Q: The target is an anti-sigma factor antagonist from Actinomycetota.

Target sequence: MNPAPFEATAAKLDDGVRVIAIRGELDLSTAADLEAPLEDAVAAGDSSVLIDLTGCEFIDSTGIALIVRAWQRLDGADGNGRLVICCPNEQVRRVLEITGLNLSIPIHDSRDESLAALRS

Starting minibinder: MTAKEAKEMIEEFLKKNFPDEALIDLAFKLLDRIENDEDEDEETIIDKLLELYEGFQRLHERELQ

Computed backbone of the complex, before any changes:
């Protein structure tokens, strides 16, 4: 069985949270599809961004680095926004955690928890 | 081995195998935080550093495949 194609979709919720949802495998060959909506969020000056990895089946260091670069521009020293991650898949979440990403970027087990964190 | 020696070994591994500057910067800050944890003894610090090292080794191995 062939893996599902990668998809990154973006939507802005009623309260201004931008949700960027991922489906498939995030790696060097698919990173550009995630980079585009992240660049849009940075250019728009969004104050609240959720990267929703619920549909993400695989992530490598290229995908992690992309998220870190976006975080630095939105939530880090260069920006005034907030970025959080929703990642219920334990294998993907473990990869984020073994690189220590969770110590800088909040990672939640559900979209509801993630949105609550951004809305509080 | 000392916590400092473990940290330096991991830093060399990361620079060699994960050249993205943003990822490296984040990883190095984490290593510094672990090594300089005033509330932990050196044996625990070394264990945490080596656990992180194993994690990056597994990530690197996955990416070679």
């Amino acid at each position: 069985m062939n893996p599902a194609p990668f998809e990154a979709t973006a939507a802005k919720l009623d309260d201004g949270v931008r949700v960027i949802a991922i489906r498939g495998e995030l790696d060097l060959s698919t990173a550009a599809d995630l980079e585009a909506p992240l660049e849009d969020a940075v250019a728009a000056g969004d104050s609240s961004v959720l990267i929703d990895l619920t549909g993400c089946e695989f992530i490598d260091s290229t995908g992690i680095a992309l998220i870190v670069r976006a975080w630095q521009r939105l939530d880090g020293a260069d920006g005034n926004g907030r970025l959080v991650i929703c990642c219920p898949n334990e294998q993907v979440r473990r990869v984020l955690e073994i690189t220590g990403l969770n110590l800088s970027i909040p990672i939640h087990d559900s979209r509801d928890e993630s949105l609550a964190a951004l809305r509080s | 081995m000392t916590a400092k020696e473990a940290k330096e070994m991991i830093e060399e591994f990361l620079k060699k195998n994960f050249p993205d500057e943003a990822l490296i910067d984040l990883a190095f800050k984490l290593l510094d935080r672990i090594e300089n944890d005033e509330d932990e003894d050196e044996e625990t610090i070394i264990d945490k550093l080596l656990e992180l090292y194993e994690g990056f080794q597994r990530l690197h191995e996955r990416e070679l495949q």

A: All structures and binding effects here are computed, not measured, and may be mistaken.

Q: The first candidate is F56Y. The binder's Phe56, in helix 3, rests against target Thr99. How does it compare with the starting design?

A: It is predicted to bind far worse, with no reliable pose. The added hydroxyl may be costly to bury. The starting design remains the template, the best so far, on which each swap is made.

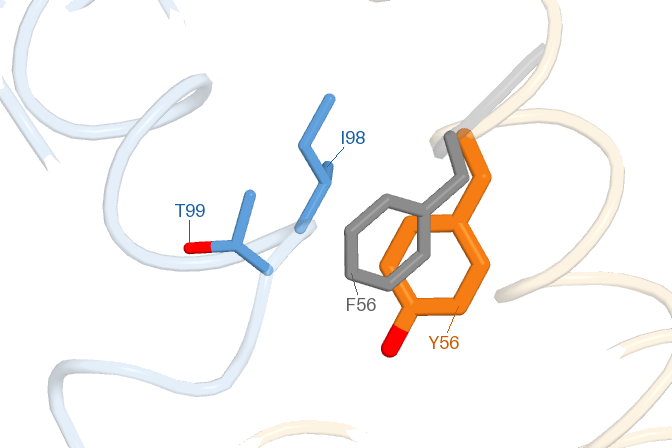
F56Y near target Ile98 and Thr99, with the old side chain gray, the new one orange and target residues blue. Each close-up shows one of several predicted models, with close polar atoms joined by dashes; the description keeps to bonds found in a majority of the models.

Q: The binder's loop residue Phe18 lies against target Ser61. Does F18Q improve the fit?

A: No, predicted binding worsens sharply, and no clear docking emerges. Flexible, polar glutamine probably cannot replace the ring's broad surface. Phe18 stays.

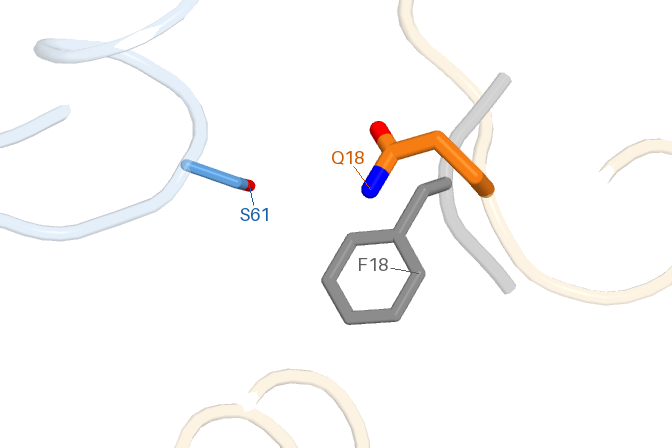
F18Q beside target Ser61.

Q: Arg33, in binder helix 2, just grazes target Leu103. Is R33L an upgrade?

A: No, a large predicted downgrade, so it is dropped. The binder has no dependable placement, which so faint a contact does not explain.

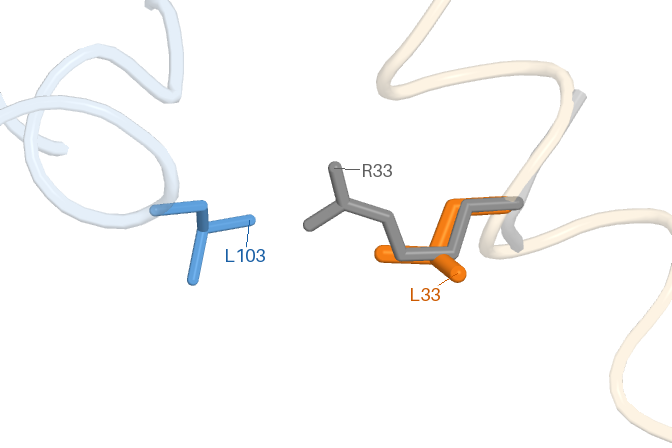
R33L beside target Leu103.

Q: Leu59, in binder helix 3, skims target Asp60, Ser61, Val95 and Thr99. Does binding go down after L59M?

A: No, it is predicted to go up, and this becomes the template. Met59 settles against target Ser61. Binder Leu23 gains contact with target Ile64, and binder Leu26 with Thr99 and Gly100, although binder Arg62 loses its hydrogen bond to the backbone of target Ile59. Unbranched methionine may let the helices seat more closely.

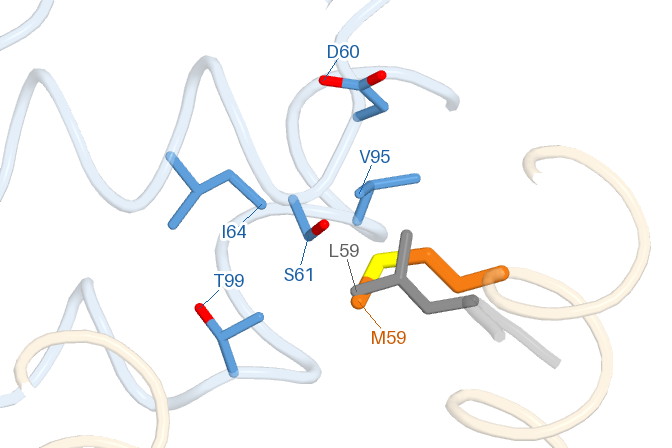
L59M among target Asp60, Ser61, Ile64, Val95 and Thr99.

Q: Binder Arg33 now leans on target Leu103. Following R33M, how does the candidate compare with the template?

A: It is expected to bind far worse, and its position is uncertain. Methionine is long but neutral, so arginine's charged tip may matter. Arg33 is kept.

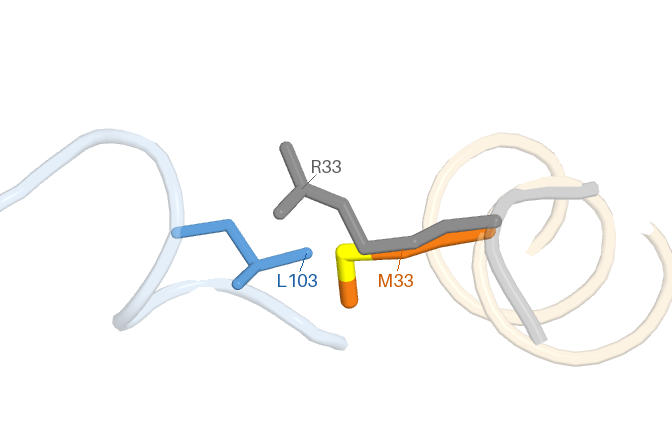
R33M next to target Leu103.

Q: Leu26, in binder helix 2, covers target Thr99, Gly100 and Leu101. Does L26Q improve complementarity?

A: No, modelled binding worsens greatly, and the template stands. No convincing complex forms, plausibly because a polar amide gives up water on this largely nonpolar patch without compensation.

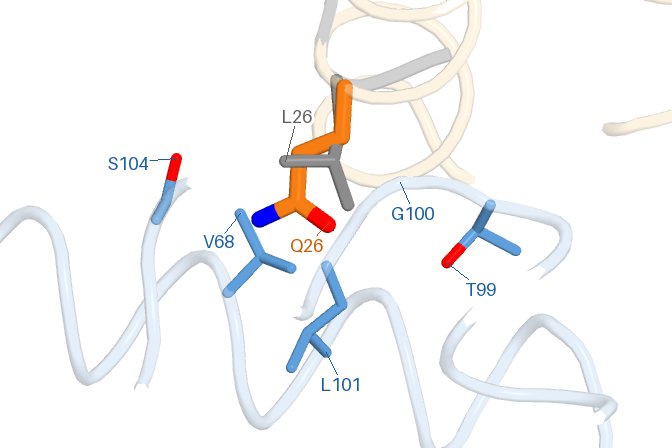
L26Q among target Val68, Thr99, Gly100, Leu101 and Ser104.

Q: Back at binder Arg33, against target Leu103, is R33F an upgrade?

A: No, a steep predicted downgrade, again without a trustworthy pose. Branched, flexible and aromatic hydrophobes all fare badly, suggesting a need for charge or polarity that the contact alone does not reveal. Arginine stays.

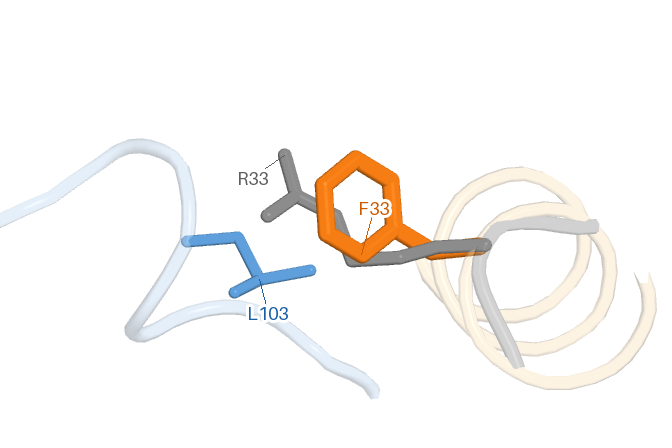
R33F alongside target Leu103.

Q: Ala22, in binder helix 2, touches target Val68. Does binding fall with A22V?

A: No, computed binding rises, and Val22 joins Met59 in the template. Valine reaches target Ala65 and Arg69 as well as Val68, probably filling space that alanine leaves empty. Binder Met59 also gains target Val95 and Thr99, while binder Asp20 comes away from Ala65.

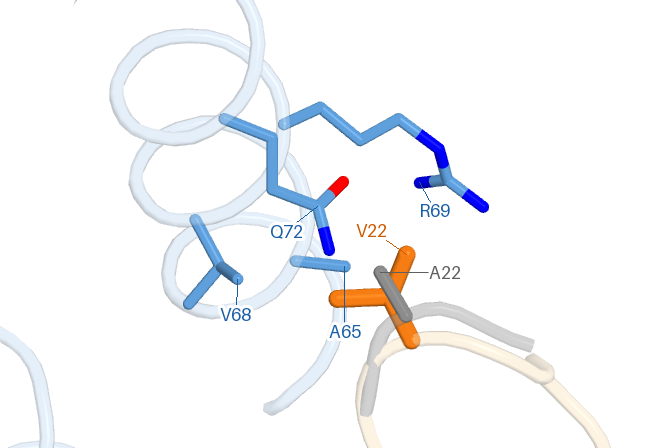
A22V facing target Ala65, Val68, Arg69 and Gln72.

Q: Glu51, in binder helix 3, only brushes target Arg94. How does E51H compare?

A: It is predicted to bind much worse, with no settled arrangement, and is set aside. Losing a negative charge near that arginine could matter, though the contact is too slight to say.

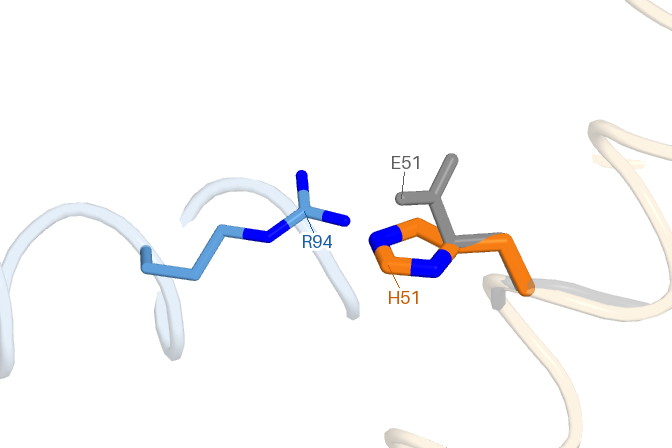
E51H near target Arg94.

Q: Glu63, in binder helix 3, hydrogen-bonds to the side chain and backbone of target Ser61 and sits against the like-charged Asp60. Does E63T improve the fit?

A: No, predicted binding is far poorer, and the pose becomes unreliable. Threonine removes the repulsion but is probably too short to keep those hydrogen bonds. Glu63 remains.

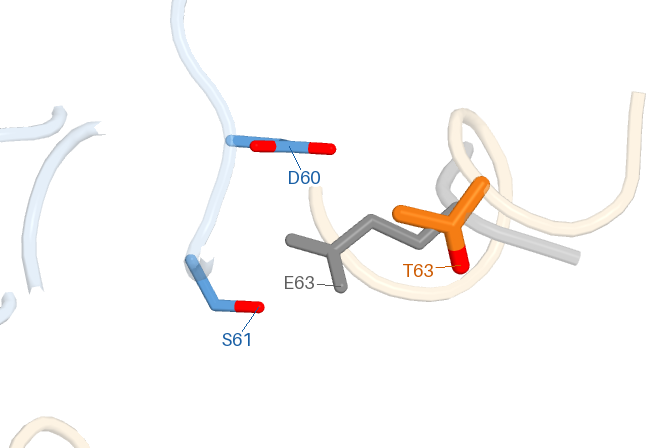
E63T beside target Asp60 and Ser61.

Q: The binder's loop residue Asp20 forms a salt bridge with target Arg69. Is D20N an upgrade?

A: No, a large computed downgrade, so Asp20 stays. Asn20 loses the bridge and merely grazes target Ala65. The two side chains are similar in size, which points to charge as the important feature.

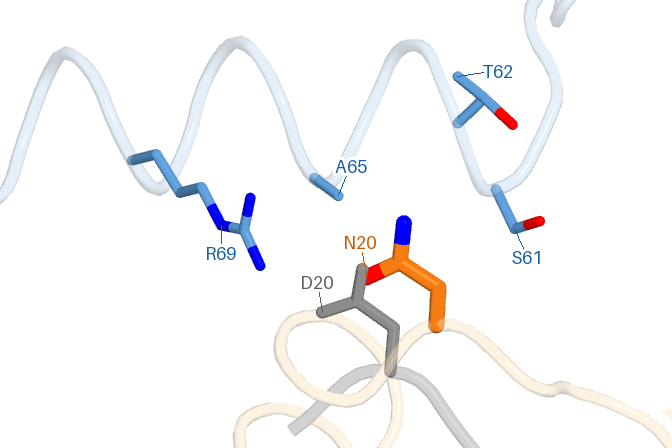
D20N with target Ser61, Thr62, Ala65 and Arg69.

Q: Binder Leu26 still lies across target Thr99, Gly100 and Leu101. Does binding drop after L26I?

A: Yes, it is predicted to drop a long way, and the template is unchanged. Ile26 keeps target Gly100 and reaches Val68, but loses Thr99 and Leu101. Binder Arg58 also comes near the like-charged target Arg94. Branching closer to the backbone may shift how the binder sits.

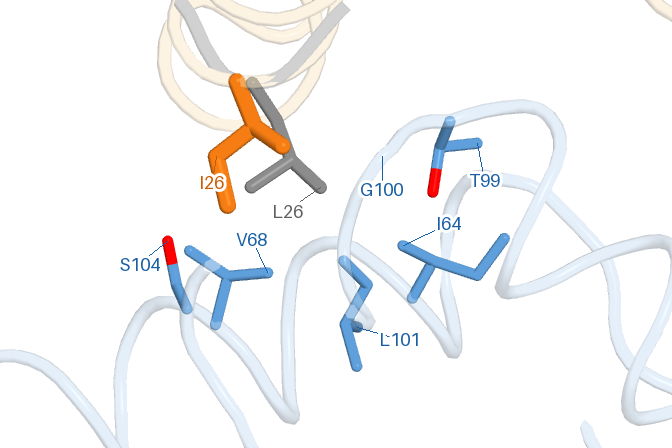
L26I among target Ile64, Val68, Thr99, Gly100, Leu101 and Ser104.

Q: Ala27, in binder helix 2, shares a backbone-to-backbone hydrogen bond with target Thr99. How does A27R compare with the template?

A: It is expected to bind far worse, with no credible docking. Such a close backbone approach probably leaves little room for a long, charged side chain. Ala27 is retained.

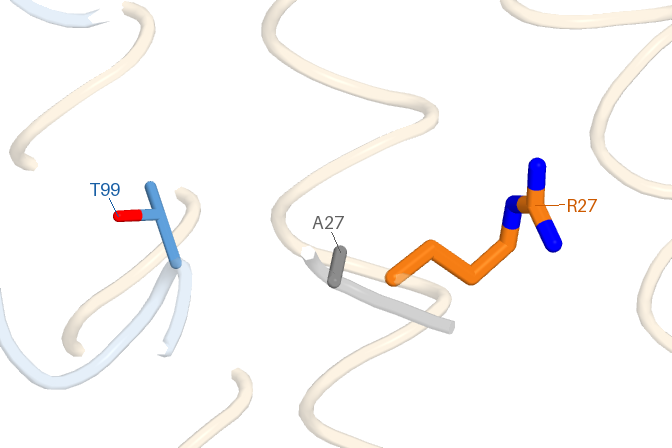
A27R beside target Thr99.

Q: Arg62, in binder helix 3, rests on target Phe58. Does R62M improve complementarity?

A: No, modelled binding worsens severely, leaving the placement in doubt. Arginine's flat, positive end can pair favorably with an aromatic ring, which methionine may not reproduce. Arg62 stays.

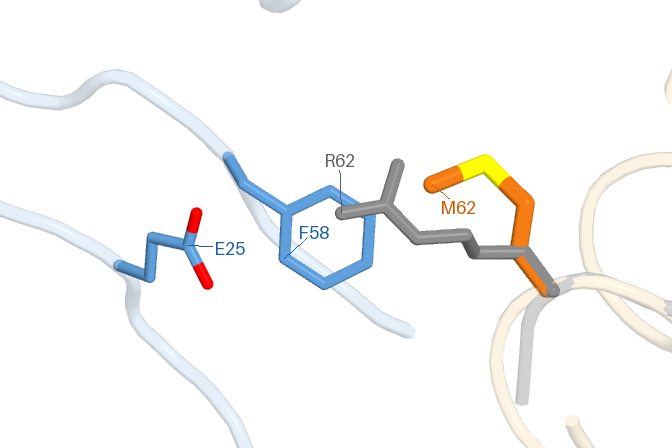
R62M near target Glu25 and Phe58.

Q: Leu30, in binder helix 2, contacts target Gly100 and Leu103. Is L30Y an upgrade?

A: Yes, a predicted upgrade. Tyr30 keeps both contacts and adds target Ile98, so the larger ring seems to span more of this surface. The template now carries L59M, A22V and L30Y.

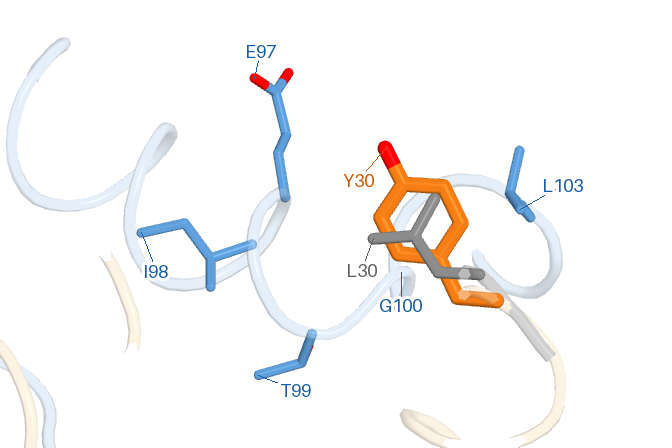
L30Y with target Glu97, Ile98, Thr99, Gly100 and Leu103.

Q: Ile46, in binder helix 3, has no consistent contact with the target. Does binding go down with I46V?

A: No, it is predicted to stay about level. Val46 makes no lasting contact either, so the lost methyl group probably matters little to the interface. The template keeps Ile46.

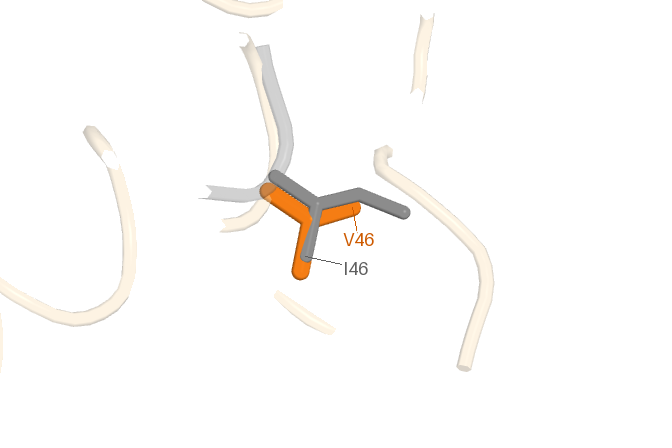
I46V, with no target residue close enough to draw.

Q: With Tyr30 in place, binder Leu26 touches target Thr99, Gly100 and Leu101. How does L26I compare on this template?

A: It is predicted to bind comparably, and Leu26 stays. Ile26 now meets target Val68 and Leu101. Only L30Y separates this candidate from the earlier L26I, so the tyrosine, a helical turn away, may cushion the change. A swap's effect can depend on its neighbors.

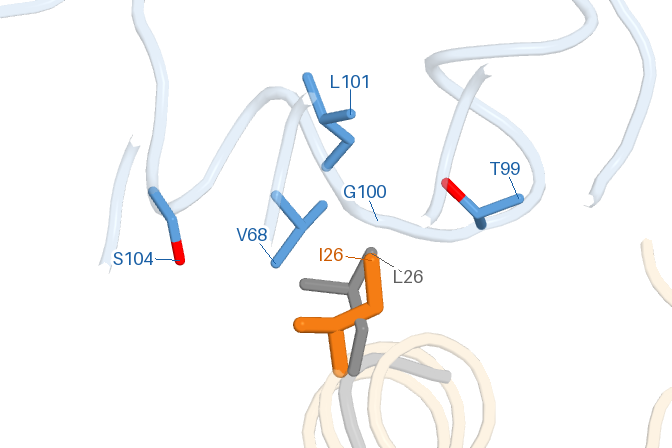
L26I among target Val68, Thr99, Gly100, Leu101 and Ser104.

Q: Binder Ala27 now only skims target Thr99. Does A27V improve the fit?

A: No, computed binding is essentially unchanged, and the swap is not kept. Val27 presses on target Thr99, but binder Leu26 loses target Gly100 and binder Met59 loses target Val95. The gain and losses may cancel.

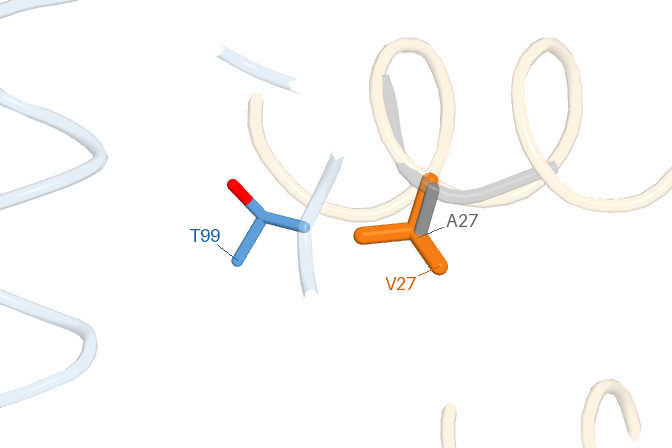
A27V next to target Thr99.

Q: Binder Met59 lies against target Ser61 and Val95. Is M59T an upgrade?

A: No, a large predicted downgrade, so Met59 stays. Thr59 only brushes target Val95 and Ile98. Binder Leu23 gains target Ile64, while binder Leu26 loses Gly100. Threonine is probably too short and polar to fill this space.

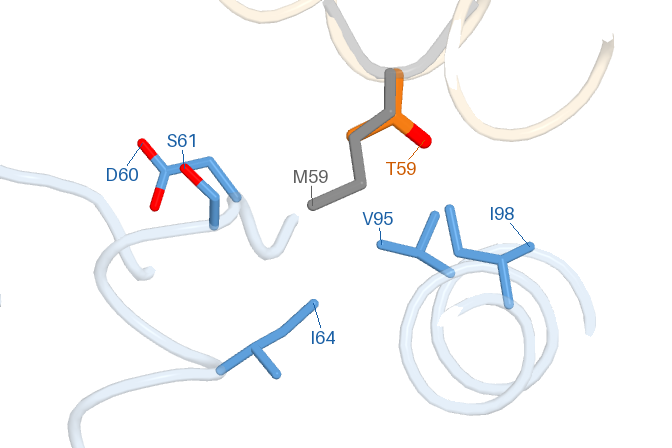
M59T among target Asp60, Ser61, Ile64, Val95 and Ile98.

Q: Which design comes out best overall?

A: The one combining A22V, L30Y and L59M. It is predicted to bind far better than the start, and its interface is modelled with confidence.

Final sequence: MTAKEAKEMIEEFLKKNFPDEVLIDLAFKYLDRIENDEDEDEETIIDKLLELYEGFQRMHERELQ

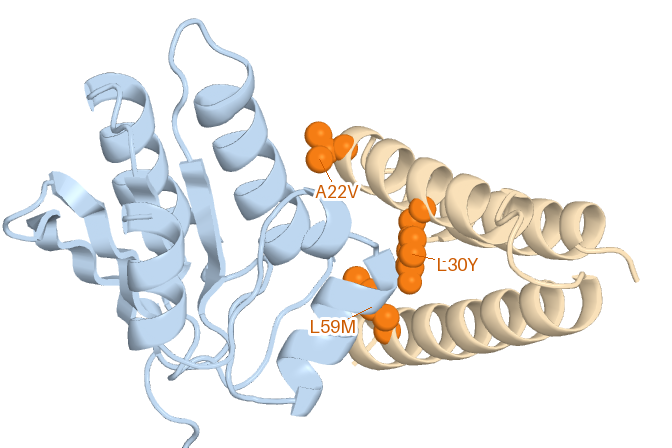
The final complex, with the target pale blue, the binder pale orange and the side chains from A22V, L30Y and L59M as orange spheres.

Q: What does this target want from a binder?

A: The predictions favor a well-filled, mostly nonpolar face. On binder helix 2, that means compact Val22 against target Val68 and Arg69, Leu23 on Thr99, Leu26 across Thr99 to Leu101, and the broad Tyr30 ring over Ile98, Gly100 and Leu103. On binder helix 3, Leu52 and Phe56 cover target Ile98, while long, flexible Met59 reaches Ser61 and Val95. The binder's loop adds the Phe18 ring against target Ser61.

Around that face, they favor charged binder residues: Asp20 for the salt bridge to target Arg69, Glu63 for hydrogen bonds to target Ser61, and Arg62 against target Phe58. Binder Arg33 and Glu51 are also preferred, for less obvious reasons.

They disfavor added polarity at binder positions 18, 26 and 56, a short polar residue at 59, arginine at 27, and the uncharged replacements tried around the rim. The predicted gains all come from modestly extending a side chain that already meets the target.